Substitutions in an antibody Fv against a bacterial carrier domain-containing protein

The target was a bacterial carrier domain-containing protein, possibly a single domain of it: MVRMEQIKEQLVFFLQNEIFDSSIRIDPDTDLFETGFDSFSLVKLLVFIEKKYNLRIPEEKLTEDTLRDVNRISELIYAFQKD

The starting Fv, numbered sequentially along each chain, was: VH: EVQLVQSGAEVKKPGASVKVSCKASGYTFDIYAIYWVRQAPGQGLEWIGEIFVGNGKKNFNEKFKSRATLTVDTSTSTAYLELSSLRSEDTAVYYCARLNYLNYWGQGTLVTVSS VL: DIQMTQSPSSLSASVGDRVTITCKASQNIYKALAWFQQKPGKAPKGLIRSASYLESGVPSRFSGSGSGTDFTLTISSLQPEDFATYYCQQDWNNPVTFGQGTKVEIK

Predicted starting complex, target first:
Amino acid sequence: MVRMEQIKEQLVFFLQNEIFDSSIRIDPDTDLFETGFDSFSLVKLLVFIEKKYNLRIPEEKLTEDTLRDVNRISELIYAFQKD
Amino acid sequence: EVQLVQSGAEVKKPGASVKVSCKASGYTFDIYAIYWVRQAPGQGLEWIGEIFVGNGKKNFNEKFKSRATLTVDTSTSTAYLELSSLRSEDTAVYYCARLNYLNYWGQGTLVTVSS
Amino acid sequence: DIQMTQSPSSLSASVGDRVTITCKASQNIYKALAWFQQKPGKAPKGLIRSASYLESGVPSRFSGSGSGTDFTLTISSLQPEDFATYYCQQDWNNPVTFGQGTKVEIK
């Protein structure tokens, strides 16, 4: 099981390298929706989460508030991790 | 507002068990982990473990794993720590907390273990 | 286990002084460090998360810096209400561990 601070590091790396242009800096407090995170980005993120952490976050927990930044996303991943 | 309210102080004899409650309000209880931390008199903070409310998974400091039980009751939004086979060294204030991104602590529960 | 070592264990300072507390991790914890303030008889209160991010409602005179193994909490202008014990905490690996604490006394 991966602790939240490690999840934060892994998410920042993923977002920076797979979602956003190198000219956009991502840190845990960056508002993702104000930086161009769209429905296509969300699908890629959920695929990453499933493959990396072997989990699916319940759809009702996926809201603009809970997905706004890496802090909030990492807390969801942490809360729903299994073995 | 987010609140974590703990049960009152306990006095126990060596070998007994104690169960401390932590009632949460002001947030969606089933999303977040609840941490348990203790502090012996005049000492620092020690992590006991955590429980993931959404699936009931637990993570323990190995020091406590054989004696500590973490549970939740989602119907009352309450987490519990039970510590068995108490020793005098277990005398401490026991805290529940929601930590990491947003930081909230219960008021603490003094557990005194004495002959 | 990751050992967290704070320095100094205690200090006395005057109102208005710049106070610096350090925390050293026994291995690389990247930025997985938090600072807490605890007043006598009270639960700890979060000050800094992820080494440098100020918690909501915490005065701007508090700041954190560092990464890897060496971290610093700074109070730029000490106030009477800053009398407390300060703890660092790592949350990189299990078990979660805290520093031994630094007691700050106001002269």

All structures and binding effects described here were inferred by computation, and none was observed in an experiment.

The first mutant, heavy Asp30Asn with light Val96Arg, came out level with the start in the prediction. The Fv took a different pose, in which heavy Asn30 hydrogen-bonded to target Glu64 where the aspartate had formed a salt bridge with target Lys61. Light Val96 had only grazed target Arg3, whereas the arginine hydrogen-bonded to target Ser39 and lay against Phe40. The starting design remained the baseline.

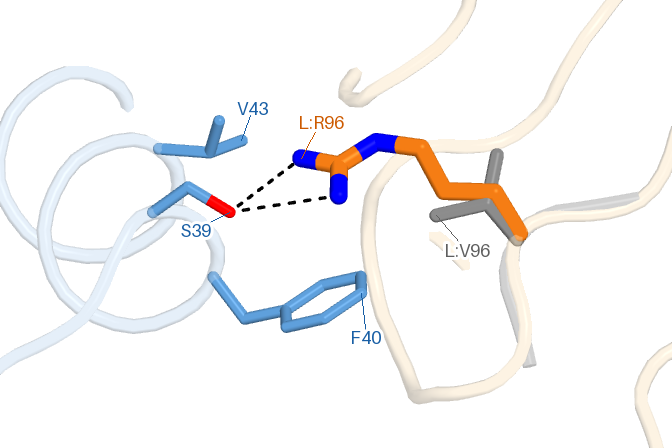
Light Val96Arg near target Ser39, Phe40 and Val43, with the old binder laid onto the new pose, the old side chain gray, the new one orange and target residues blue. Only one of the repeated predictions is pictured each time, with dashes for its possible hydrogen bonds; the text follows the consensus of the predictions, so the two can differ.

Heavy Gly54Tyr with light Asn94Ser gave a predicted gain and became the baseline. The glycine, in CDR-H2, had made no steady contact, while the tyrosine rested against target Phe80. Light Ser94 gave up the asparagine's hydrogen bond and most of its packing with target Arg3. The new aromatic contact plausibly outweighed that loss, although neither substitution was tested alone.

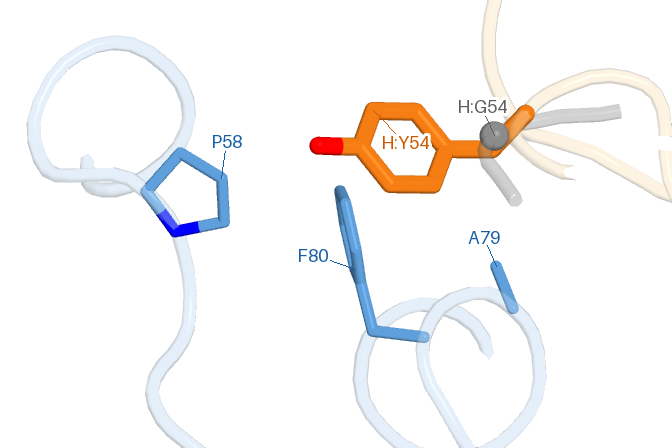
Heavy Gly54Tyr beside target Pro58, Ala79 and Phe80.

Heavy Phe52Leu/Tyr101Leu was more likely to bind, by the model, and both substitutions were carried forward. Each leucine kept the partners of the ring it replaced: target Met1, Tyr78 and Ala79 for position 52, and target Asn71 and Arg72 for position 101. Heavy Lys57 also gained contact with target Lys82. Smaller side chains may have fitted more easily, but such similar contacts explained little.

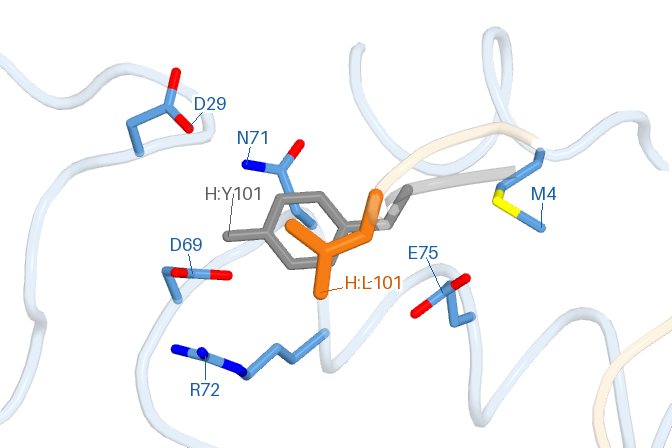
Heavy Tyr101Leu among target Asp69, Asn71, Arg72 and Glu75.

Light Tyr53Ile/Asp91Gly was predicted to make little difference, and the baseline stood. The pose changed, moving light position 53 from target Asp29 to Arg56. The salt bridge from light Asp91 to target Arg3 disappeared, and the glycine merely brushed target Phe40 and Val43. With the Fv sitting differently, the tie said little about either residue's value in the earlier pose.

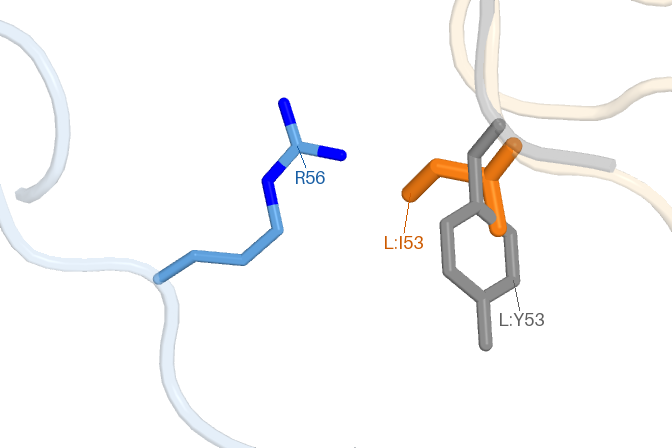
Light Tyr53Ile near target Arg56, with the old binder laid onto the new pose.

Light Tyr53Ile/Ser94Asp was expected to leave affinity about the same and was not kept. Light Asp94 formed a salt bridge with target Arg3, which the serine had hardly reached, while light Ile53 lost most of the tyrosine's contact with target Asp29. The two effects may have cancelled, or both may have been small.

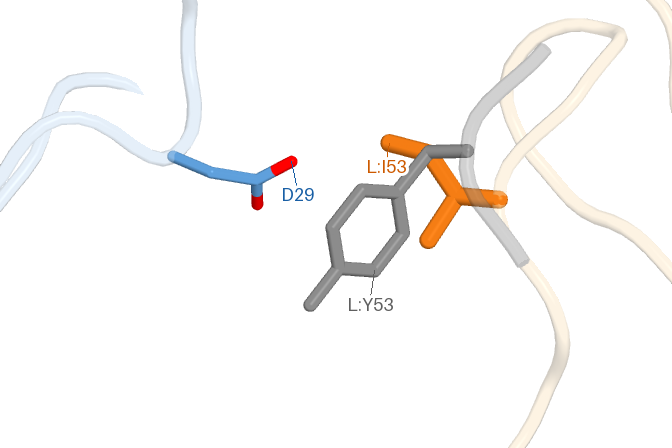
Light Tyr53Ile beside target Asp29.

Heavy Ala33Ile with light Tyr53Ile came out ahead in the prediction and became the baseline. The alanine, in CDR-H1, had scarcely reached target Tyr78, but the isoleucine settled against both Tyr78 and Met4. Light Ile53 now met target Asp27 as well as Asp29. Elsewhere, heavy Lys57 gained a hydrogen bond to the backbone of target Gln81, heavy Tyr32 left target Glu75, and heavy Leu52 left target Met1 and Tyr78. Since light Tyr53Ile had brought no predicted gain in earlier pairings, added hydrophobic packing at heavy 33 seemed the likelier cause, though it was never isolated.

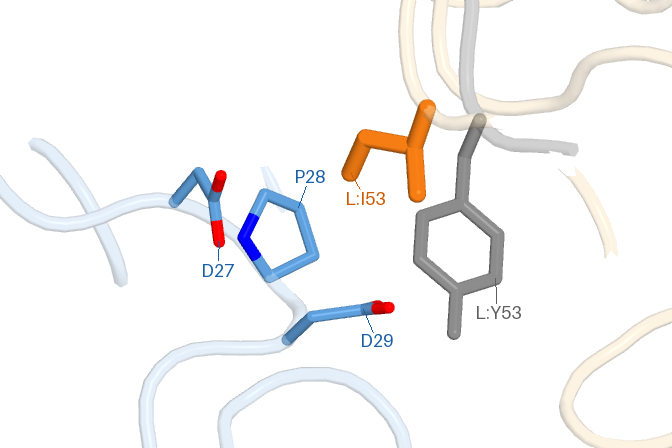
Light Tyr53Ile alongside target Asp27, Pro28 and Asp29.

Heavy Ile33Met with light Ile53Arg was expected to reduce affinity, so both isoleucines stayed. The methionine still met target Met4 and Tyr78 and added a backbone hydrogen bond to Glu75. The arginine traded packing against target Asp27 and Asp29 for a salt bridge with Asp27, and heavy Lys57 gained contact with target Ala79 and a salt bridge to Asp83. These additions did not explain the loss, which perhaps reflected the cost of ordering long, flexible side chains.

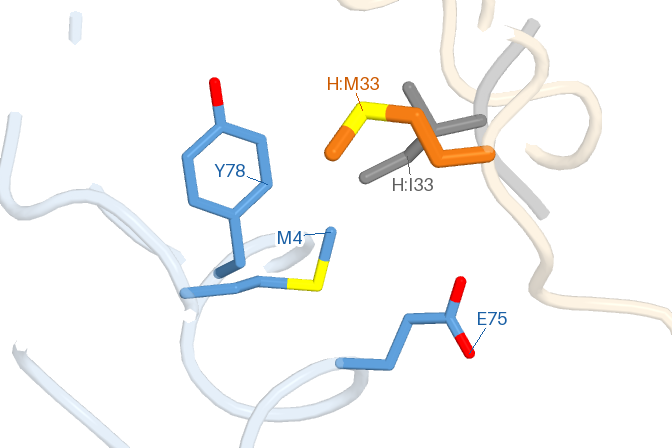
Heavy Ile33Met with target Met4, Glu75 and Tyr78.

Heavy Leu101Thr with light Val96Gln produced a predicted loss and was dropped. The threonine stayed against target Asn71 and Arg72 and added a hydrogen bond to Glu75, while light position 96 remained at the fringe of target Arg3. Heavy Asp30 lost its salt bridge with target Lys61. That loss, or the cost of partly burying more polar side chains, may have outweighed the new bond.

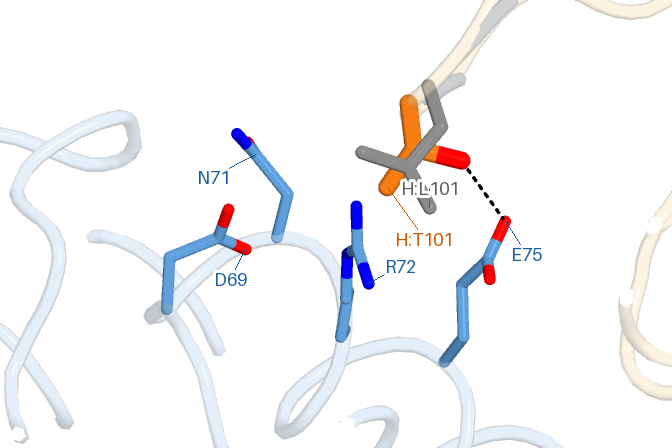
Heavy Leu101Thr near target Asp69, Asn71, Arg72 and Glu75.

Light Ala32Asn/Ser50Glu came out far behind the baseline in the prediction. Light position 32 lay against target Glu5 before and after. Light Ser50 had only skimmed target Glu5 and Pro28, whereas the glutamate pressed against Pro28 and brought its negative charge close to Glu5. Repulsion was a reasonable explanation, though the asparagine could have contributed. New contacts from heavy Ile31 to target Glu75 and Leu76 did not compensate.

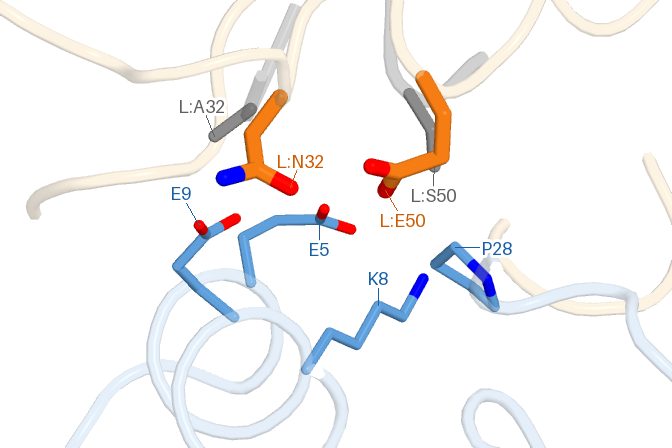
Light Ala32Asn/Ser50Glu with target Glu5, Lys8, Glu9 and Pro28.

Heavy Tyr35Lys/Leu101Phe was predicted to be harmless, but offered no gain and was not adopted. The phenylalanine kept the leucine's contacts with target Asn71 and Arg72. Heavy Tyr35 had been in only slight contact with target Arg3, and the lysine put a positive charge near that arginine. The contacts did not reveal why this pairing carried no net penalty.

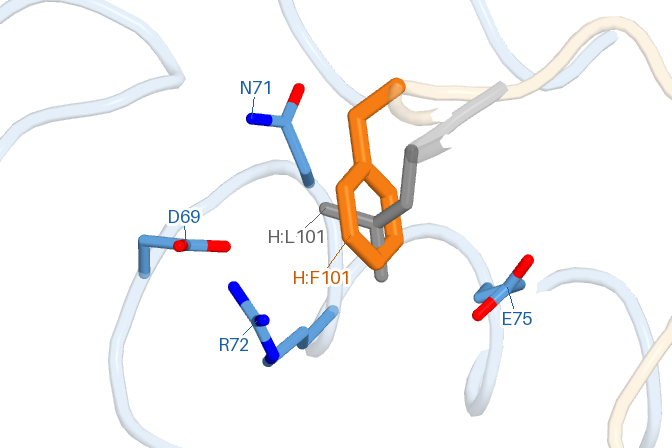
Heavy Leu101Phe beside target Asp69, Asn71, Arg72 and Glu75.

Heavy Leu52Phe/Asn100Asp was less likely to bind than the baseline, by the model. The restored phenylalanine reached target Tyr78 as well as Ala79. In CDR-H3, Asn100 had hydrogen-bonded to target Lys8 and the backbone of Asn71. The aspartate kept its contact with target Met4 but lost both bonds and sat close to the negative charge of target Glu75, suggesting that a neutral amide suited this site better.

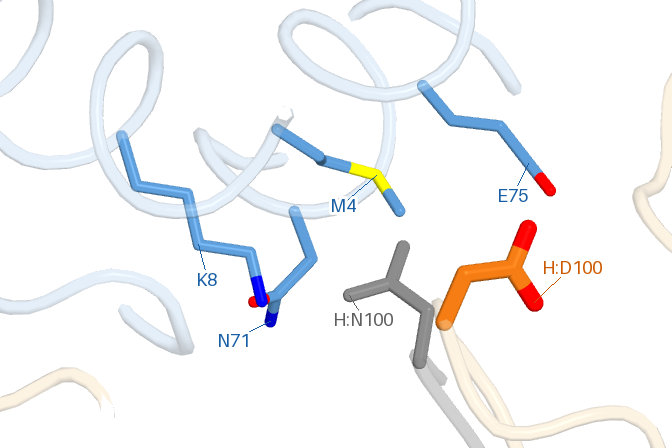
Heavy Asn100Asp among target Met4, Lys8, Asn71 and Glu75.

Heavy Leu101Glu with light Arg49Lys was predicted to be harmful and was set aside. The glutamate formed a salt bridge with target Arg72 in place of the leucine's packing against Asn71 and Arg72. At light framework position 49, lysine preserved the salt bridge with target Asp29. Taken with the threonine mutant, this suggested that heavy 101 preferred a nonpolar side chain, although both results involved a second substitution.

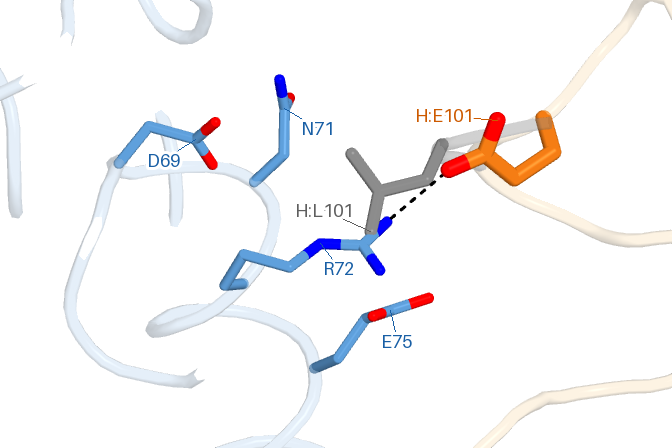
Heavy Leu101Glu with target Asp69, Asn71, Arg72 and Glu75.

Heavy Glu50Tyr with light Tyr30Ser caused a large predicted loss against the baseline. The mutant could not be placed reliably on the target, so its contacts were unknown. Heavy Glu50 had made a salt bridge with target Arg3 and both hydrogen-bonded to and rested against Tyr78, while light Tyr30 had leaned on target Glu9. Replacing so well connected an acid with a bulky ring was a plausible cause, but its share could not be separated.

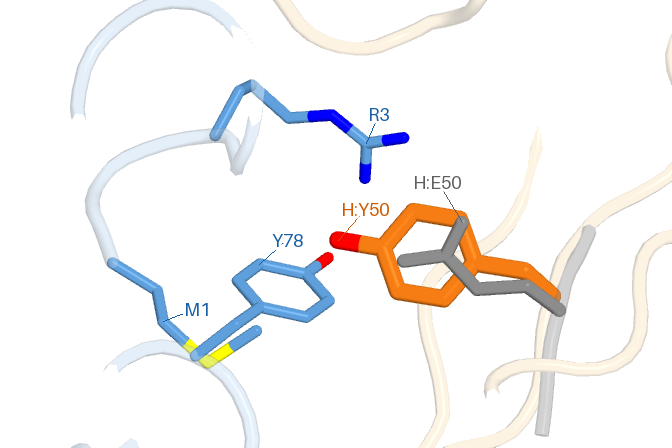
Heavy Glu50Tyr laid onto the earlier design's pose, near target Met1, Arg3 and Tyr78.

Heavy Phe29Asn with light Ile53Tyr was much less likely to bind than the baseline, by the model. The tyrosine kept contact with target Asp27 but not Asp29. Heavy Phe29 had no steady target contact, and the asparagine only grazed target Asp65. Heavy Leu52 and Asn100 even gained contacts with target Tyr78 and Glu75, respectively, so the interface hardly explained the size of the loss. A phenylalanine here commonly anchors CDR-H1 in the antibody core, and its removal may have unsettled the loop.

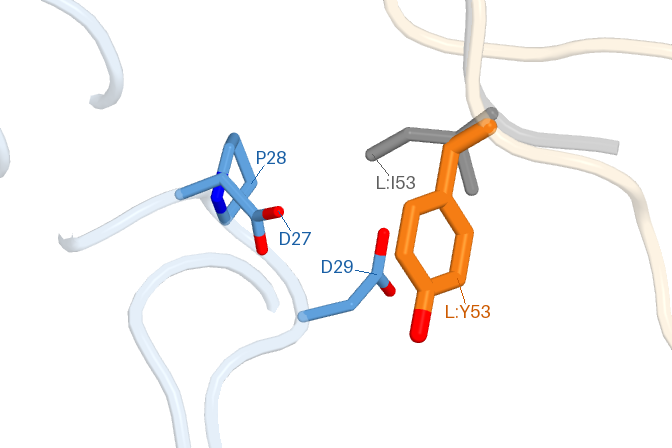
Light Ile53Tyr near target Asp27, Pro28 and Asp29.

Light Asp91Tyr/Trp92His was expected to reduce affinity sharply and was discarded. No dependable placement of the mutant emerged. In the baseline's CDR-L3, Asp91 had paired with the charge of target Arg3 and touched Glu5, while Trp92 had covered target Glu5, Gln6 and Glu9 and made a backbone hydrogen bond to Gln6. Changing both probably disrupted the loop's fit along this helix.

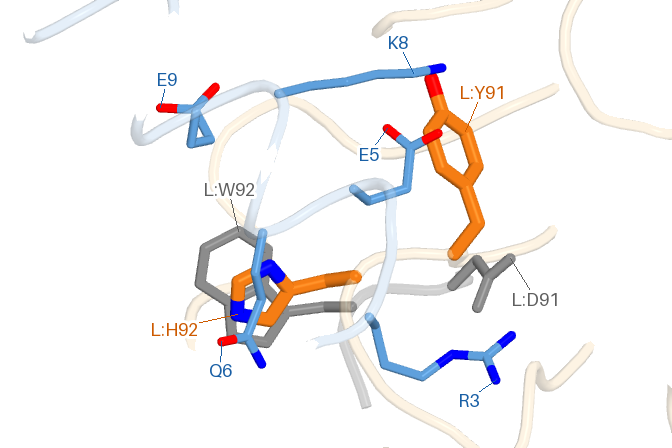
Light Asp91Tyr/Trp92His laid onto the earlier design's pose, with target Arg3, Glu5, Gln6 and Glu9.

Heavy Asn100Gly with light Ile53Tyr fell far behind the baseline in the prediction. Glycine lost the asparagine's contact with target Met4 and its hydrogen bonds to Lys8 and Asn71, and the tyrosine met target Asp29 but not Asp27. Heavy Lys57 lost its bond to target Gln81, although heavy Tyr32 gained contacts with target Glu75, Leu76 and Ala79. The result again pointed to heavy Asn100, with the caveat that light Ile53Tyr had accompanied another large predicted loss.

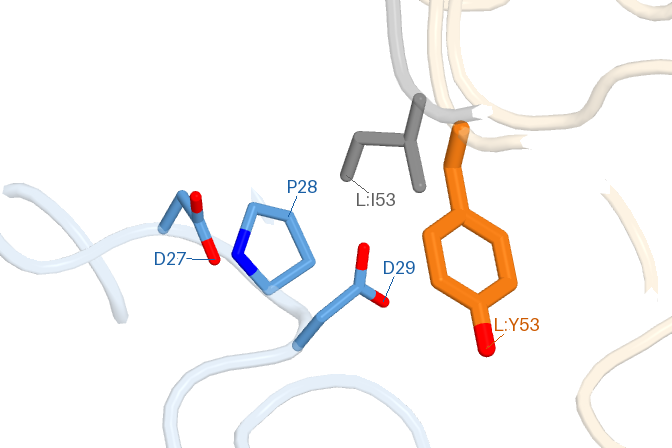
Light Ile53Tyr beside target Asp27, Pro28 and Asp29.

Heavy Arg98Tyr with light Asp91Gly gave no clear predicted change, and the baseline held. The tyrosine replaced a salt bridge to target Glu75 with a hydrogen bond and packing against the same residue. The glycine gave up the salt bridge to target Arg3 and kept only faint contact with Arg3 and Glu5. Neither bridge appeared indispensable, although the tyrosine may have offset some cost.

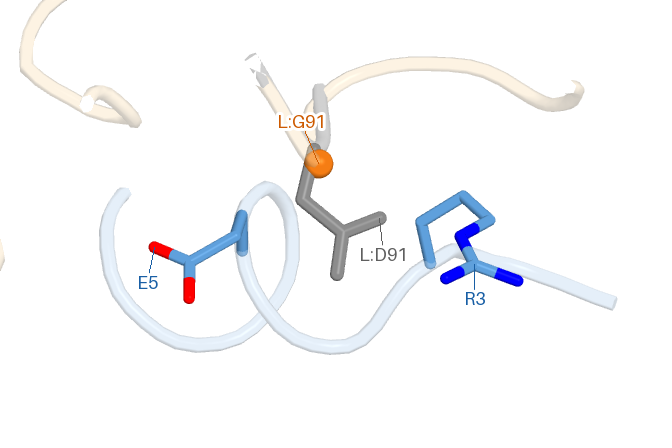
Light Asp91Gly with target Arg3 and Glu5.

Heavy Phe29Arg with light Trp92Tyr was about as likely to bind as the baseline, by the model, and was not carried forward. The arginine just reached target Arg72, where the phenylalanine had made no steady contact. Light Tyr92 retained the packing and backbone hydrogen bond with target Gln6 but lost Glu5 and Glu9, and light Ser50 settled against target Pro28. Heavy 29 therefore did not strictly need phenylalanine, perhaps because arginine's long chain could support the loop better than asparagine.

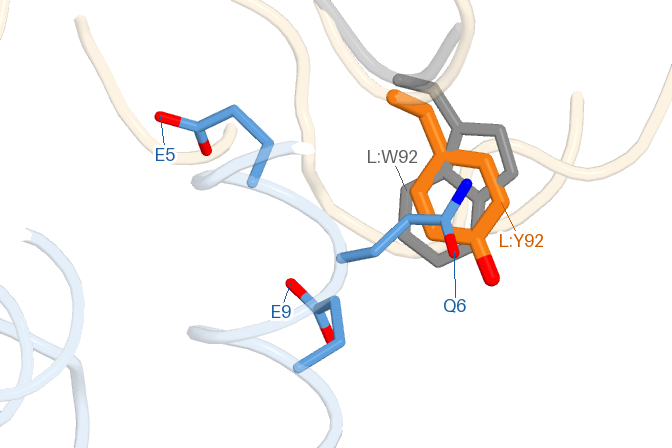
Light Trp92Tyr alongside target Glu5, Gln6 and Glu9.

The best design overall carried heavy Ala33Ile/Phe52Leu/Gly54Tyr/Tyr101Leu and light Tyr53Ile/Asn94Ser. It came out far ahead of the start in the prediction, with a confidently modelled interface.

Its sequence was: VH: EVQLVQSGAEVKKPGASVKVSCKASGYTFDIYIIYWVRQAPGQGLEWIGEILVYNGKKNFNEKFKSRATLTVDTSTSTAYLELSSLRSEDTAVYYCARLNLLNYWGQGTLVTVSS VL: DIQMTQSPSSLSASVGDRVTITCKASQNIYKALAWFQQKPGKAPKGLIRSASILESGVPSRFSGSGSGTDFTLTISSLQPEDFATYYCQQDWNSPVTFGQGTKVEIK

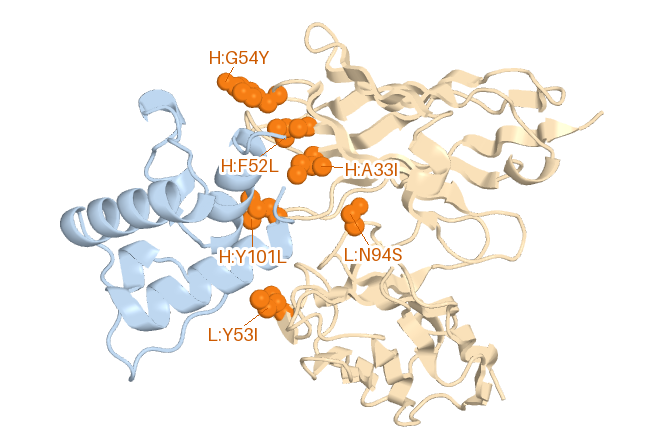
The whole final complex, with the target pale blue, the binder pale orange and the side chains that differ from the start as orange spheres.

Overall, the predictions favored hydrophobic packing around a retained set of polar contacts, though paired substitutions left each position's role an inference. The favored packing residues were isoleucine at heavy 33 against target Met4 and Tyr78, leucine at heavy 52 against target Ala79, tyrosine at heavy 54 against target Lys61 and Phe80, and isoleucine at light 53 against target Asp27 and Asp29. Heavy 101, against target Asn71 and Arg72, fared best when nonpolar, with leucine retained and phenylalanine tolerated. Light 92 accepted tryptophan or tyrosine against target Gln6.

Among the polar contacts, the predictions favored glutamate at heavy 50 for target Arg3 and Tyr78, and a neutral asparagine at heavy 100 for target Lys8 and Asn71. Salt bridges from heavy Asp30 to target Lys61 and light Arg49 to target Asp29 persisted in the best design, while those from heavy Arg98 and light Asp91 appeared replaceable. The predictions argued against new acids beside target Glu5 or Glu75, threonine or glutamate at heavy 101, long flexible replacements for the isoleucines at heavy 33 and light 53, bulky rings in place of the acids facing target Arg3, and a small polar residue at heavy 29.